Nanobody Recognition of a Mixed Greasy and Polar Surface on a LIM Domain Protein

How does a small antibody domain hold a surface that is greasy in one place and polar in the next? The target here is a LIM zinc-binding domain-containing protein from Tylenchina, a group of nematodes. LIM domains are zinc-stabilised folds that commonly mediate contacts between proteins. The binder is a nanobody, a single domain that reaches its target mainly through three loops, CDR1, CDR2 and CDR3.

Target sequence: MFGTAQDPAIVDCAICEKRVEHADKFVVEKEIIHKDCFKCALCGTRLQVGFCAMELSLYNRYGPRWYCSLICAHQPQAVKEAKLKEMGISVRQPKTKKEN
Starting nanobody sequence: DVQLVESGGGSVQAGGSLRLSCAASGRTVSSLVMAWFRQAPGKEREFVVAILPSLGYPSYADSVKGRFTISVDNAKDTVYLQMNSLKPEDTAVYYCAAMLESNLGSLTFDYWGLGTQVTVSS

Folding the sequences together gives this model.
């Protein structure tokens, strides 16, 4: 994949979709987020790298969401999805094109 | 500042049942993560189950899933471990453990009980 990076990015947090300033920036698994947004998507506990897991089955629809590895990561995908919906987090709209 | 006291251990024949209790004091269990660990003679301590009492979410080790059930009485600040279909390999000292809910993302259990013996004979 060839791409050109033109700007020093104004980058939105992958979790809250608000601007990330350099002082607040945290990078985990190639995702850029606020330091304060690195929390379990079920229980809200602050996370540390190495003690969390992303729910890959929800990534394409909701973006990255991390869970504490001991308990919340082991909950069913349906429980995780239900919590995201309760929080008002919208399903990503897949890019769909009909070719004529 | 959290103290944990286990009870309910004992001897039982294979296929039997026991119920362990862990009473917490110093903090409400709804502010903690509560867990059971066990240690058989000559083996490393192993995780059995944890629960997040504030939400009621449990997580079981594969070796006990379907046979053991954790529950919480928040009013009594007590967690229970119902152990059914016990096998000789379940023989161990069972320890109640806790961490602050805020430590869940780092897996740091700071508070431990003294343990209760469970013996399952053939």
């Amino acid at each position: 994949m060839f791409g050109t990076a033109q700007d020093p990015a104004i980058v939105d947090c992958a979790i809250c979709e608000k601007r990330v300033e350099h002082a607040d920036k945290f990078v985990v698994e190639k995702e850029i987020i606020h330091k304060d947004c690195f929390k379990c998507a079920l229980c809200g506990t602050r996370l540390q790298v190495g003690f969390c897991a992303m729910e890959l089955s929800l990534y394409n629809r909701y973006g990255p969401r991390w869970y504490c590895s001991l308990i919340c990561a082991h909950q069913p995908q349906a429980v995780k999805e239900a919590k995201l919906k309760e929080m008002g987090i919208s399903v990503r709209q897949p890019k769909t094109k009909k070719e004529n | 500042d959290v103290q944990l006291v286990e009870s309910g251990g004992g001897s039982v024949q294979a296929g039997g049942s026991l119920r362990l209790s862990c009473a917490a004091s110093g903090r409400t269990v709804s502010s903690l993560v509560m867990a059971w660990f066990r240690q058989a003679p000559g083996k490393e301590r192993e995780f059995v189950v944890a629960i997040l009492p504030s939400l009621g979410y449990p997580s079981y080790a594969d070796s006990v899933k379907g046979r053991f059930t954790i529950s919480v009485d928040n009013a009594k600040d007590t967690v229970y471990l119902q152990m059914n279909s016990l096998k000789p390999e379940d023989t161990a000292v069972y320890y109640c453990a806790a961490m602050l809910e805020s430590n869940l993302g780092s897996l740091t259990f700071d508070y431990w009980g003294l343990g209760t013996q469970v013996t399952v004979s053939s």

Residues are numbered sequentially along each chain, not by an antibody scheme. Structures and binding effects alike are computed, the latter from a model's judgement of each interface; nothing is measured, and whether any of these designs really binds is unknown.

The target site offers greasy side chains, chiefly L42, F51, L70, I71 and V79, beside polar T45, Q48, H74 and Q75. It also has exposed backbone that can form hydrogen bonds. A binder must cover the first group with matching nonpolar surface while satisfying the second.

In the starting model, binder residues A50, L52, L55 and Y57 of CDR2 lie against target residues L42, C43, L70, I71, Q75 and V79. The S59 side chain hydrogen-bonds to the backbone of L70, and the backbone of P58 bonds to Q75. From CDR3, L104, L107 and F109 cover L70 and its neighbours, while the backbones of E101 and S102 bond to T45. Framework residue F47 also touches L70. This design is the first reference, and each mutant below is compared with the reference of its moment.

1. The first mutant carries one swap, L107R, in CDR3. It is predicted to bind better, and R107 enters the reference. L107 touches both F51 and L70 of the target; R107 keeps only F51, and Y57 loses its contact with V79. The listed contacts therefore shrink and do not explain the gain. A cautious inference is that a greasy side chain is not required at position 107.

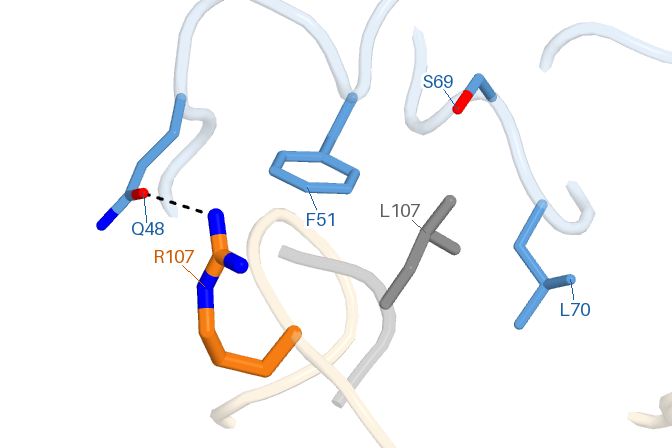
Close-up of L107R, with the old side chain in gray, the new one in orange and target residues Q48, F51, S69 and L70 in blue. Only one of the repeated predictions is pictured each time, with dashes for its possible hydrogen bonds; a bond that most other predictions lack is treated as absent in the text.

2. This mutant combines L55P and Y57F in CDR2 with F109Y in CDR3. The modelled interaction gets far weaker, and the reference stands. In the reference, L55 meets C43, Y57 covers L42 and Q75, and F109 rests on L70. With the three swaps, the model finds no arrangement it can trust, so the new contacts cannot be read. Proline's rigid ring may disturb the CDR2 loop, but the mutant does not separate that effect from the loss of a hydroxyl at 57 or the addition of one at 109.

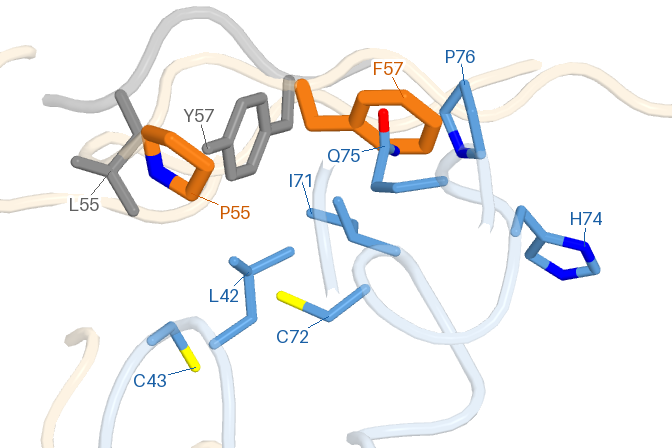
Close-up of Y57F and L55P laid onto the earlier design's pose, near target residues L42, C43, I71, C72, H74, Q75 and P76.

3. Here L52F in CDR2 joins S106Y and F109D in CDR3. A large predicted loss follows, and none of the swaps is kept. The residues being replaced touch three different parts of the target: L52 lies on I71, S106 on Q48 and F109 on L70. The complex no longer settles into a dependable pose. Aspartate puts a negative charge where an aromatic ring had met greasy L70, a likely contributor, though the two added rings could matter as well.

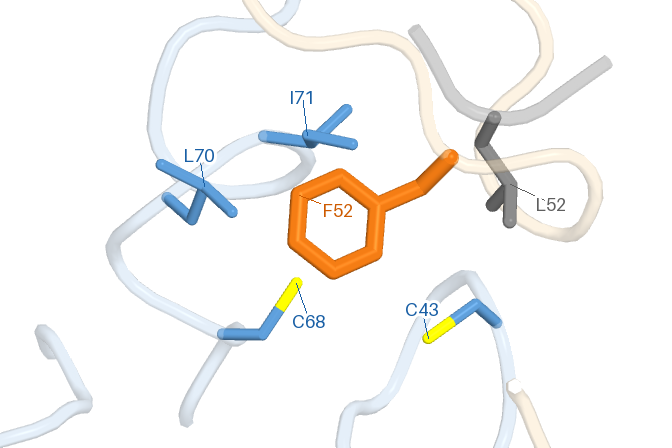
Close-up of L52F laid onto the earlier design's pose, with target residues C43, C68, L70 and I71.

4. The next mutant pairs Y57A in CDR2 with S102Y and L104F in CDR3. It is predicted to bind much worse, leaving the reference unchanged. Y57 had covered L42 and Q75, the backbone of S102 had bonded to T45, and L104 had sat among T45, C68, L70 and I71. No reliable placement replaces these contacts. Alanine removes most of the tyrosine's surface, which plausibly hurts, but the larger side chains at 102 and 104 are equally open to suspicion.

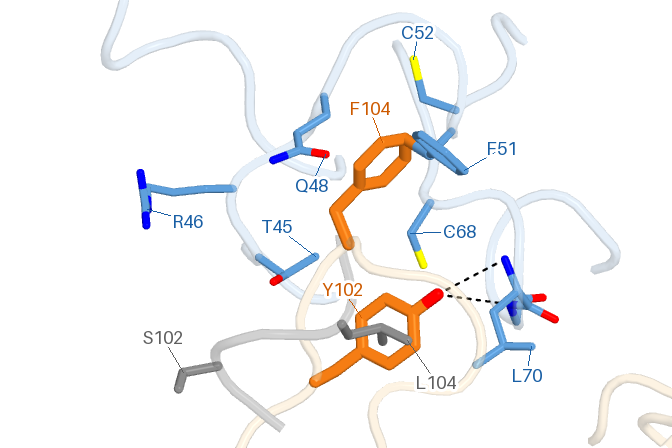
Close-up of L104F and S102Y, with target residues T45, R46, Q48, F51, C52, C68, L70 and I71.

5. Three swaps arrive together: L55M in CDR2, and E101R and S106G in CDR3. The modelled interaction gets stronger, and all three are carried forward. M55 keeps the contact with C43 that L55 had. At 101, glutamate only grazed T45, whereas the arginine side chain hydrogen-bonds to the backbone of C43. S106 had rested on Q48; G106 makes only light contact with Q48 and F51. Y57 also regains V79. The new arginine bond is a reasonable source of the gain, but the swaps were not tested apart.

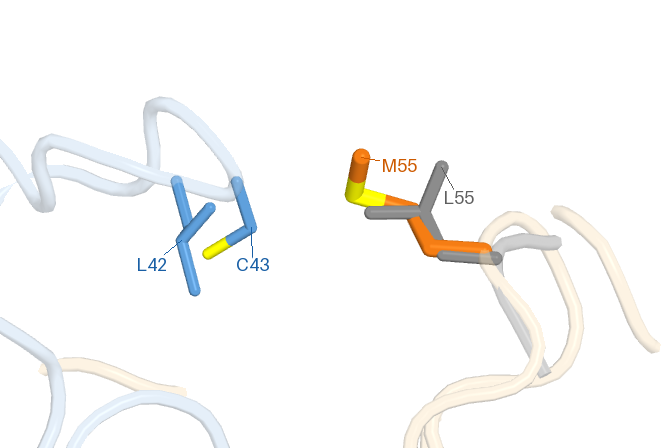
Close-up of L55M beside target residues L42 and C43.

6. This mutant changes L52Y in CDR2 and R101M in CDR3. The result is a large predicted loss, so L52 and R101 stay in the reference. L52 now spans C43 and I71, and the R101 side chain holds the backbone of C43 through its hydrogen bond. With both replaced, the model loses its grip on a credible pose. Methionine is nonpolar and cannot be expected to replace arginine's hydrogen bond, although the bulkier, more polar tyrosine at 52 may be just as costly.

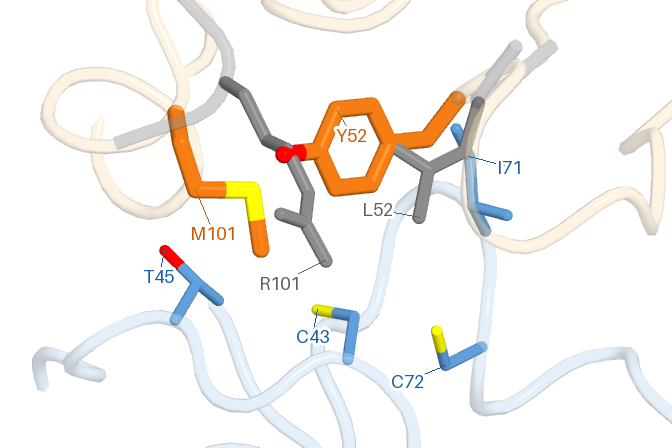
Close-up of L52Y and R101M laid onto the earlier design's pose, with target residues C43, T45, I71 and C72.

7. A single swap, Y57R, tests the centre of the CDR2 contact. The mutant is predicted to bind far worse, and Y57 is retained. In the reference this tyrosine touches L42, C72, Q75 and V79, a neighbourhood both greasy and polar. Once arginine takes its place, no binding arrangement can be assigned with confidence. Because nothing else changes, the loss belongs to this swap. Arginine is long and polar but has no aromatic ring and brings a positive charge, which probably suits the greasy neighbours poorly.

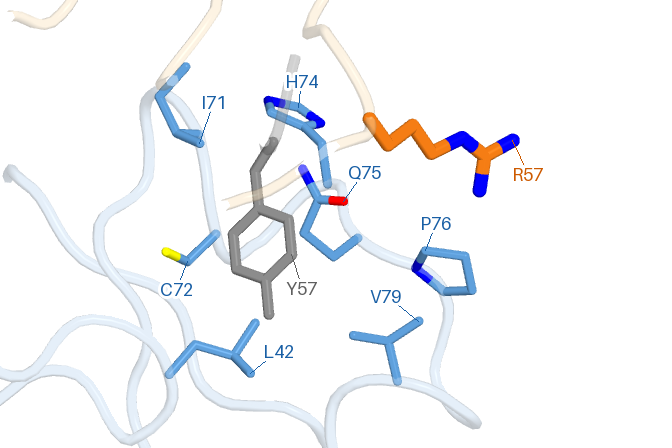
Close-up of Y57R, with target residues L42, I71, C72, H74, Q75, P76 and V79.

8. In CDR3, S102T is combined with G105F. The modelled interaction gets weaker, and neither swap is adopted. The backbone of S102 had bonded to T45, but T102 has no steady contact with the target. G105 had touched the stretch from T45 to Q48, and F51, only lightly; F105 presses more firmly against R46, L47 and Q48. More contact at 105 thus coincides with a poorer prediction. The lost bond at 102 may outweigh it, though the pair cannot be untangled.

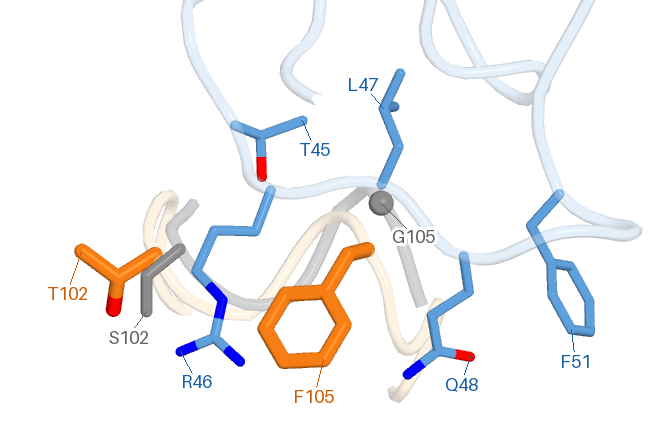
Close-up of G105F and S102T, with target residues T45, R46, L47, Q48 and F51.

9. This mutant places aromatic side chains at three positions: A50Y and M55Y in CDR2, and R101F in CDR3. The predicted loss is large, and the reference keeps its own residues. Small A50 lies against L70 and I71, M55 meets C43, and the R101 side chain bonds to the backbone of C43. None of these contacts can be followed into the mutant, whose pose is unreliable. Tyrosine is far bulkier than alanine and may crowd position 50, while phenylalanine cannot supply arginine's hydrogen bond.

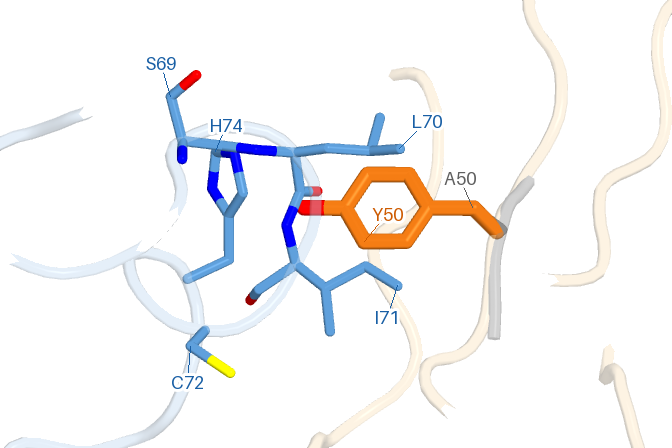
Close-up of A50Y laid onto the earlier design's pose, with target residues S69, L70, I71, C72 and H74.

10. The only swap here is I51R, in CDR2. The mutant is predicted to bind far worse, and I51 remains. In the reference this isoleucine just brushes I71, so little direct contact is at stake. Even so, the model cannot place the arginine version with confidence. The loss comes from this swap in this background, but the contacts do not show why it is so large.

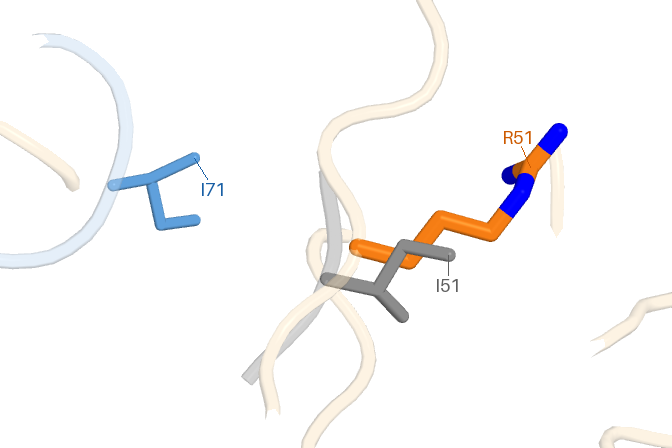
Close-up of I51R beside target residue I71.

11. Changes now fall in all three loops: S31T in CDR1, P53V in CDR2 and R107G in CDR3. The modelled interaction gets stronger, and all three swaps join the reference. Neither residue 31 nor residue 53 has a steady target contact before or after. At 107, arginine and glycine alike only skim F51. A50 even loses its contact with I71. The contacts give no reason for the gain, and it cannot be assigned to any one swap. Position 107 evidently does not need a large side chain in this model.

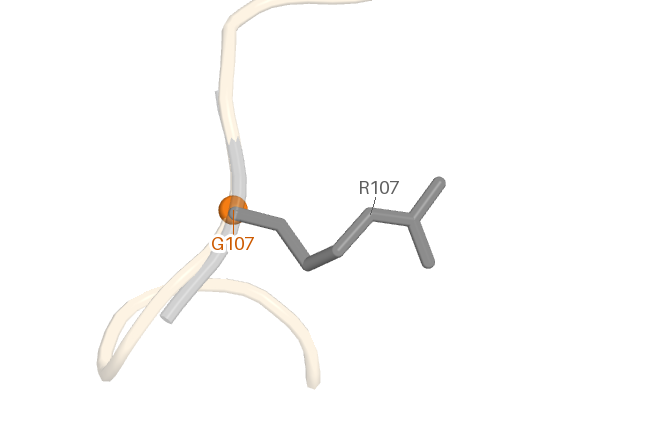
Close-up of R107G, with no target residue close enough to be drawn.

12. Two CDR3 swaps, S102N and G105P, make up this mutant. It is predicted to bind worse, so S102 and G105 stay. S102 now touches T45 only lightly, and N102 loses even that. The backbone of G105 bonds to T45 and to the backbone of Q48; P105 gives up both bonds while lying against R46, L47, Q48 and F51. Elsewhere, V33 and A50 gain I71 and the L104 backbone bonds to T45, but F47 loses L70, M55 loses C43 and L104 loses C68. Proline's restricted backbone may prevent the loop from keeping glycine's bonds.

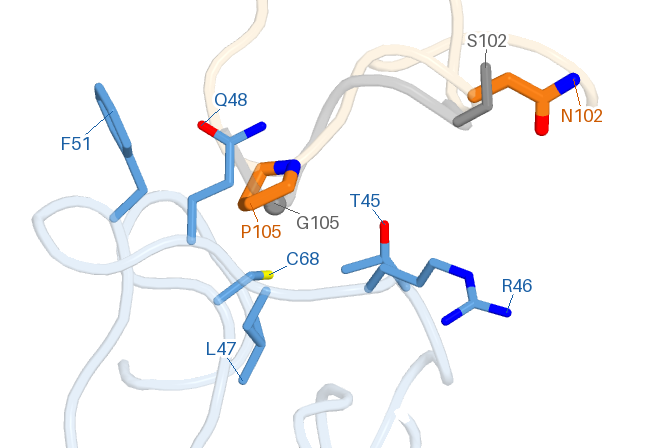
Close-up of G105P and S102N, with target residues T45, R46, L47, Q48, F51 and C68.

13. S59G in CDR2 is joined by R101Q and G105A in CDR3. The predicted loss is large, and the reference is unchanged. S59 had bonded through its side chain to the backbone of L70 and touched I71 and H74; G59 has no steady contact. R101 was only near T45, and Q101 stays similarly loose beside C43 and T45. A105 rests on L47 but lacks both backbone bonds of G105. A50 gains I71, while M55 loses C43 and L104 loses I71. The missing hydrogen bonds at 59 and 105 are the likeliest joint cause.

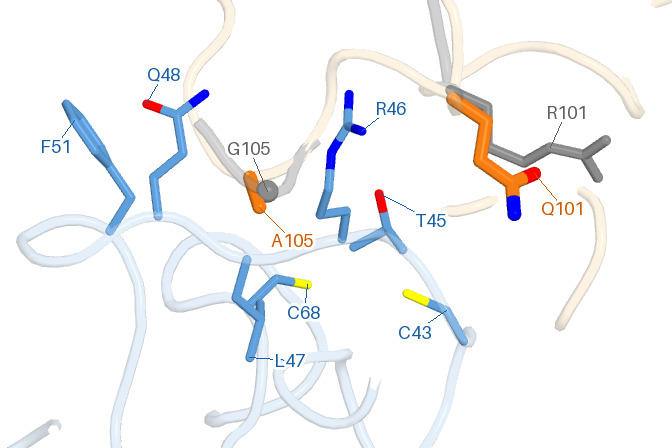
Close-up of G105A and R101Q, with target residues C43, T45, R46, L47, Q48, F51 and C68.

14. Both swaps lie in CDR2: L52V and M55N. The modelled interaction gets far weaker, and L52 and M55 are kept. Together these residues cover C43, with L52 also reaching I71. The mutant yields no pose firm enough to show what takes their place. Valine is shorter than leucine, and asparagine is polar where methionine is greasy, so reduced nonpolar cover is a plausible explanation. The share of each swap remains unknown.

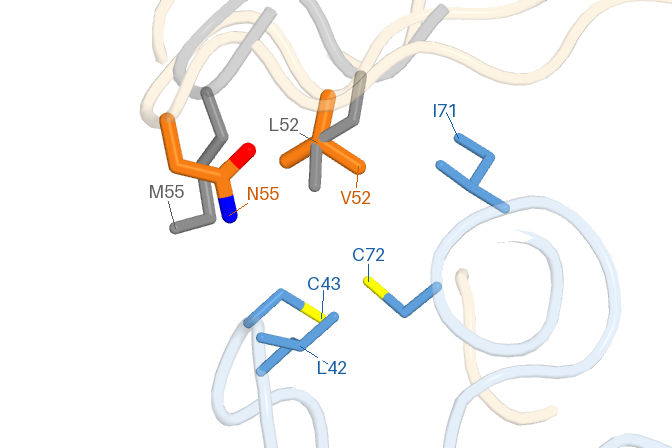
Close-up of L52V and M55N, with target residues L42, C43, I71 and C72.

15. F109L stands alone in CDR3. It brings a predicted loss, plain but not drastic, and F109 remains in the reference. The phenylalanine ring lies on L70, whereas L109 has no steady target contact. V33 picks up I71, evidently without making up the difference. Since this is the only swap, the loss can be traced to it: leucine is also greasy, but its smaller, non-aromatic side chain probably covers L70 less well.

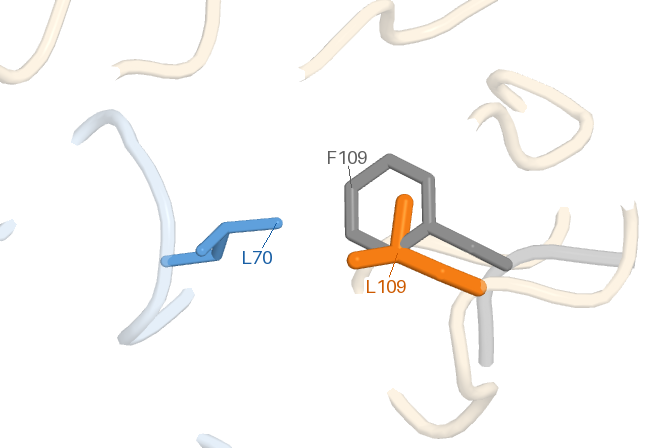
Close-up of F109L beside target residue L70.

16. This mutant brings together A50P and S59D in CDR2 and S102N in CDR3. It is predicted to bind much worse, and all three original residues stay. A50 had touched L70, S59 had bonded to the L70 backbone while touching I71 and H74, and S102 had lightly met T45. The altered complex has no trustworthy pose. Aspartate replaces a small neutral hydroxyl with a negative charge, which may spoil the S59 contact, but rigid proline at 50 could be equally disruptive.

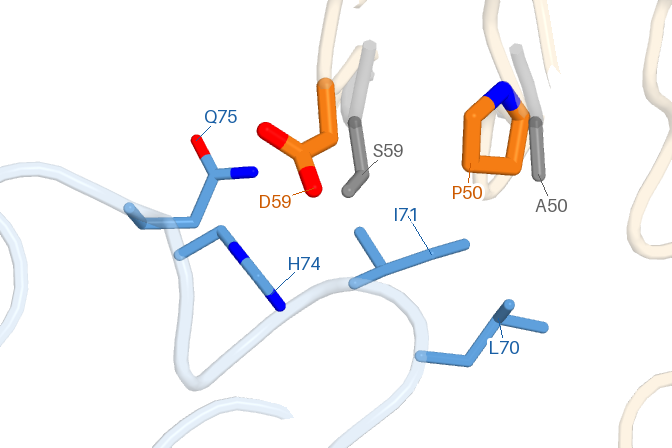
Close-up of S59D and A50P, with target residues L70, I71, H74 and Q75.

17. I51R returns, this time with P58T, also in CDR2. The modelled interaction gets stronger, and both swaps enter the reference. R51 still only brushes I71, and the backbone of T58 keeps the bond to Q75 that P58 made. A50 gains I71, while L52 loses I71 and Y57 loses V79. These exchanges do not clearly explain the gain. The earlier failure of I51R came in a different background, so P58T, the swaps adopted in between, or both may make arginine tolerable.

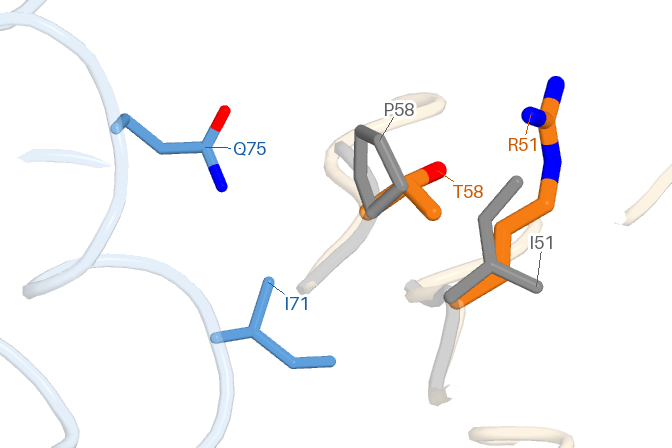
Close-up of P58T and I51R, with target residues I71 and Q75.

The last mutant is the overall best by prediction, and its computed binding is far better than that of the starting design. Confidence in its modelled interface is only moderate.

Final nanobody sequence: DVQLVESGGGSVQAGGSLRLSCAASGRTVSTLVMAWFRQAPGKEREFVVARLVSMGYTSYADSVKGRFTISVDNAKDTVYLQMNSLKPEDTAVYYCAAMLRSNLGGGTFDYWGLGTQVTVSS

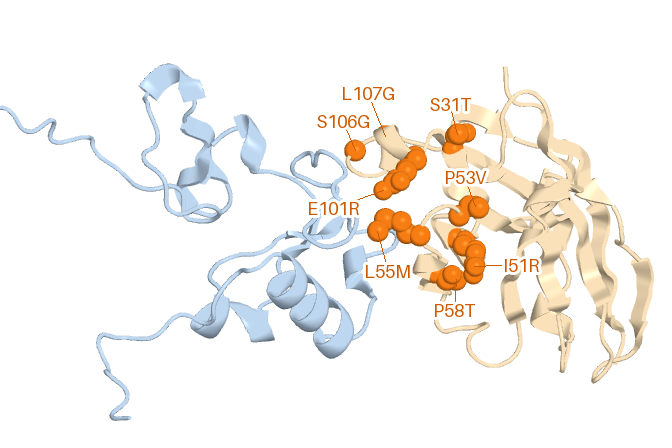
The whole final complex, with the target in pale blue, the nanobody in pale orange and the side chains that differ from the start as orange spheres.

What does this target want from a binder? The predictions favor a greasy centre edged by well-placed hydrogen bonds. F47, A50, L104 and F109 gather around target residue L70. Of these, F109 has the clearest support, because leucine alone weakens the prediction there. A small residue at 50 and leucine at 104 are also favored, though their replacements were tested only in company.

In CDR2, Y57 should stay aromatic and uncharged: arginine alone is very costly, and even phenylalanine appears in a failed combination. Leucine at 52 and a flexible greasy residue at 55, leucine or methionine, suit C43 and its surroundings. S59 is best left as serine, whose side chain bonds to the L70 backbone. At 58, proline and threonine both keep the backbone bond to Q75.

In CDR3, arginine at 101 can bond to the backbone of C43, and glycine at 105 lets the loop bond to T45 and Q48. Phenylalanine, proline and alanine at 105 all accompany losses, even where they add contact. Serine at 102 also seems worth keeping, though no swap there was tested alone.

The edges are more permissive. Position 107 accepts arginine or glycine in place of leucine, and 51 accepts arginine only in the later background. The predictions advise against charge at 57, bulk or proline at 50, and judging a swap by its number of contacts alone.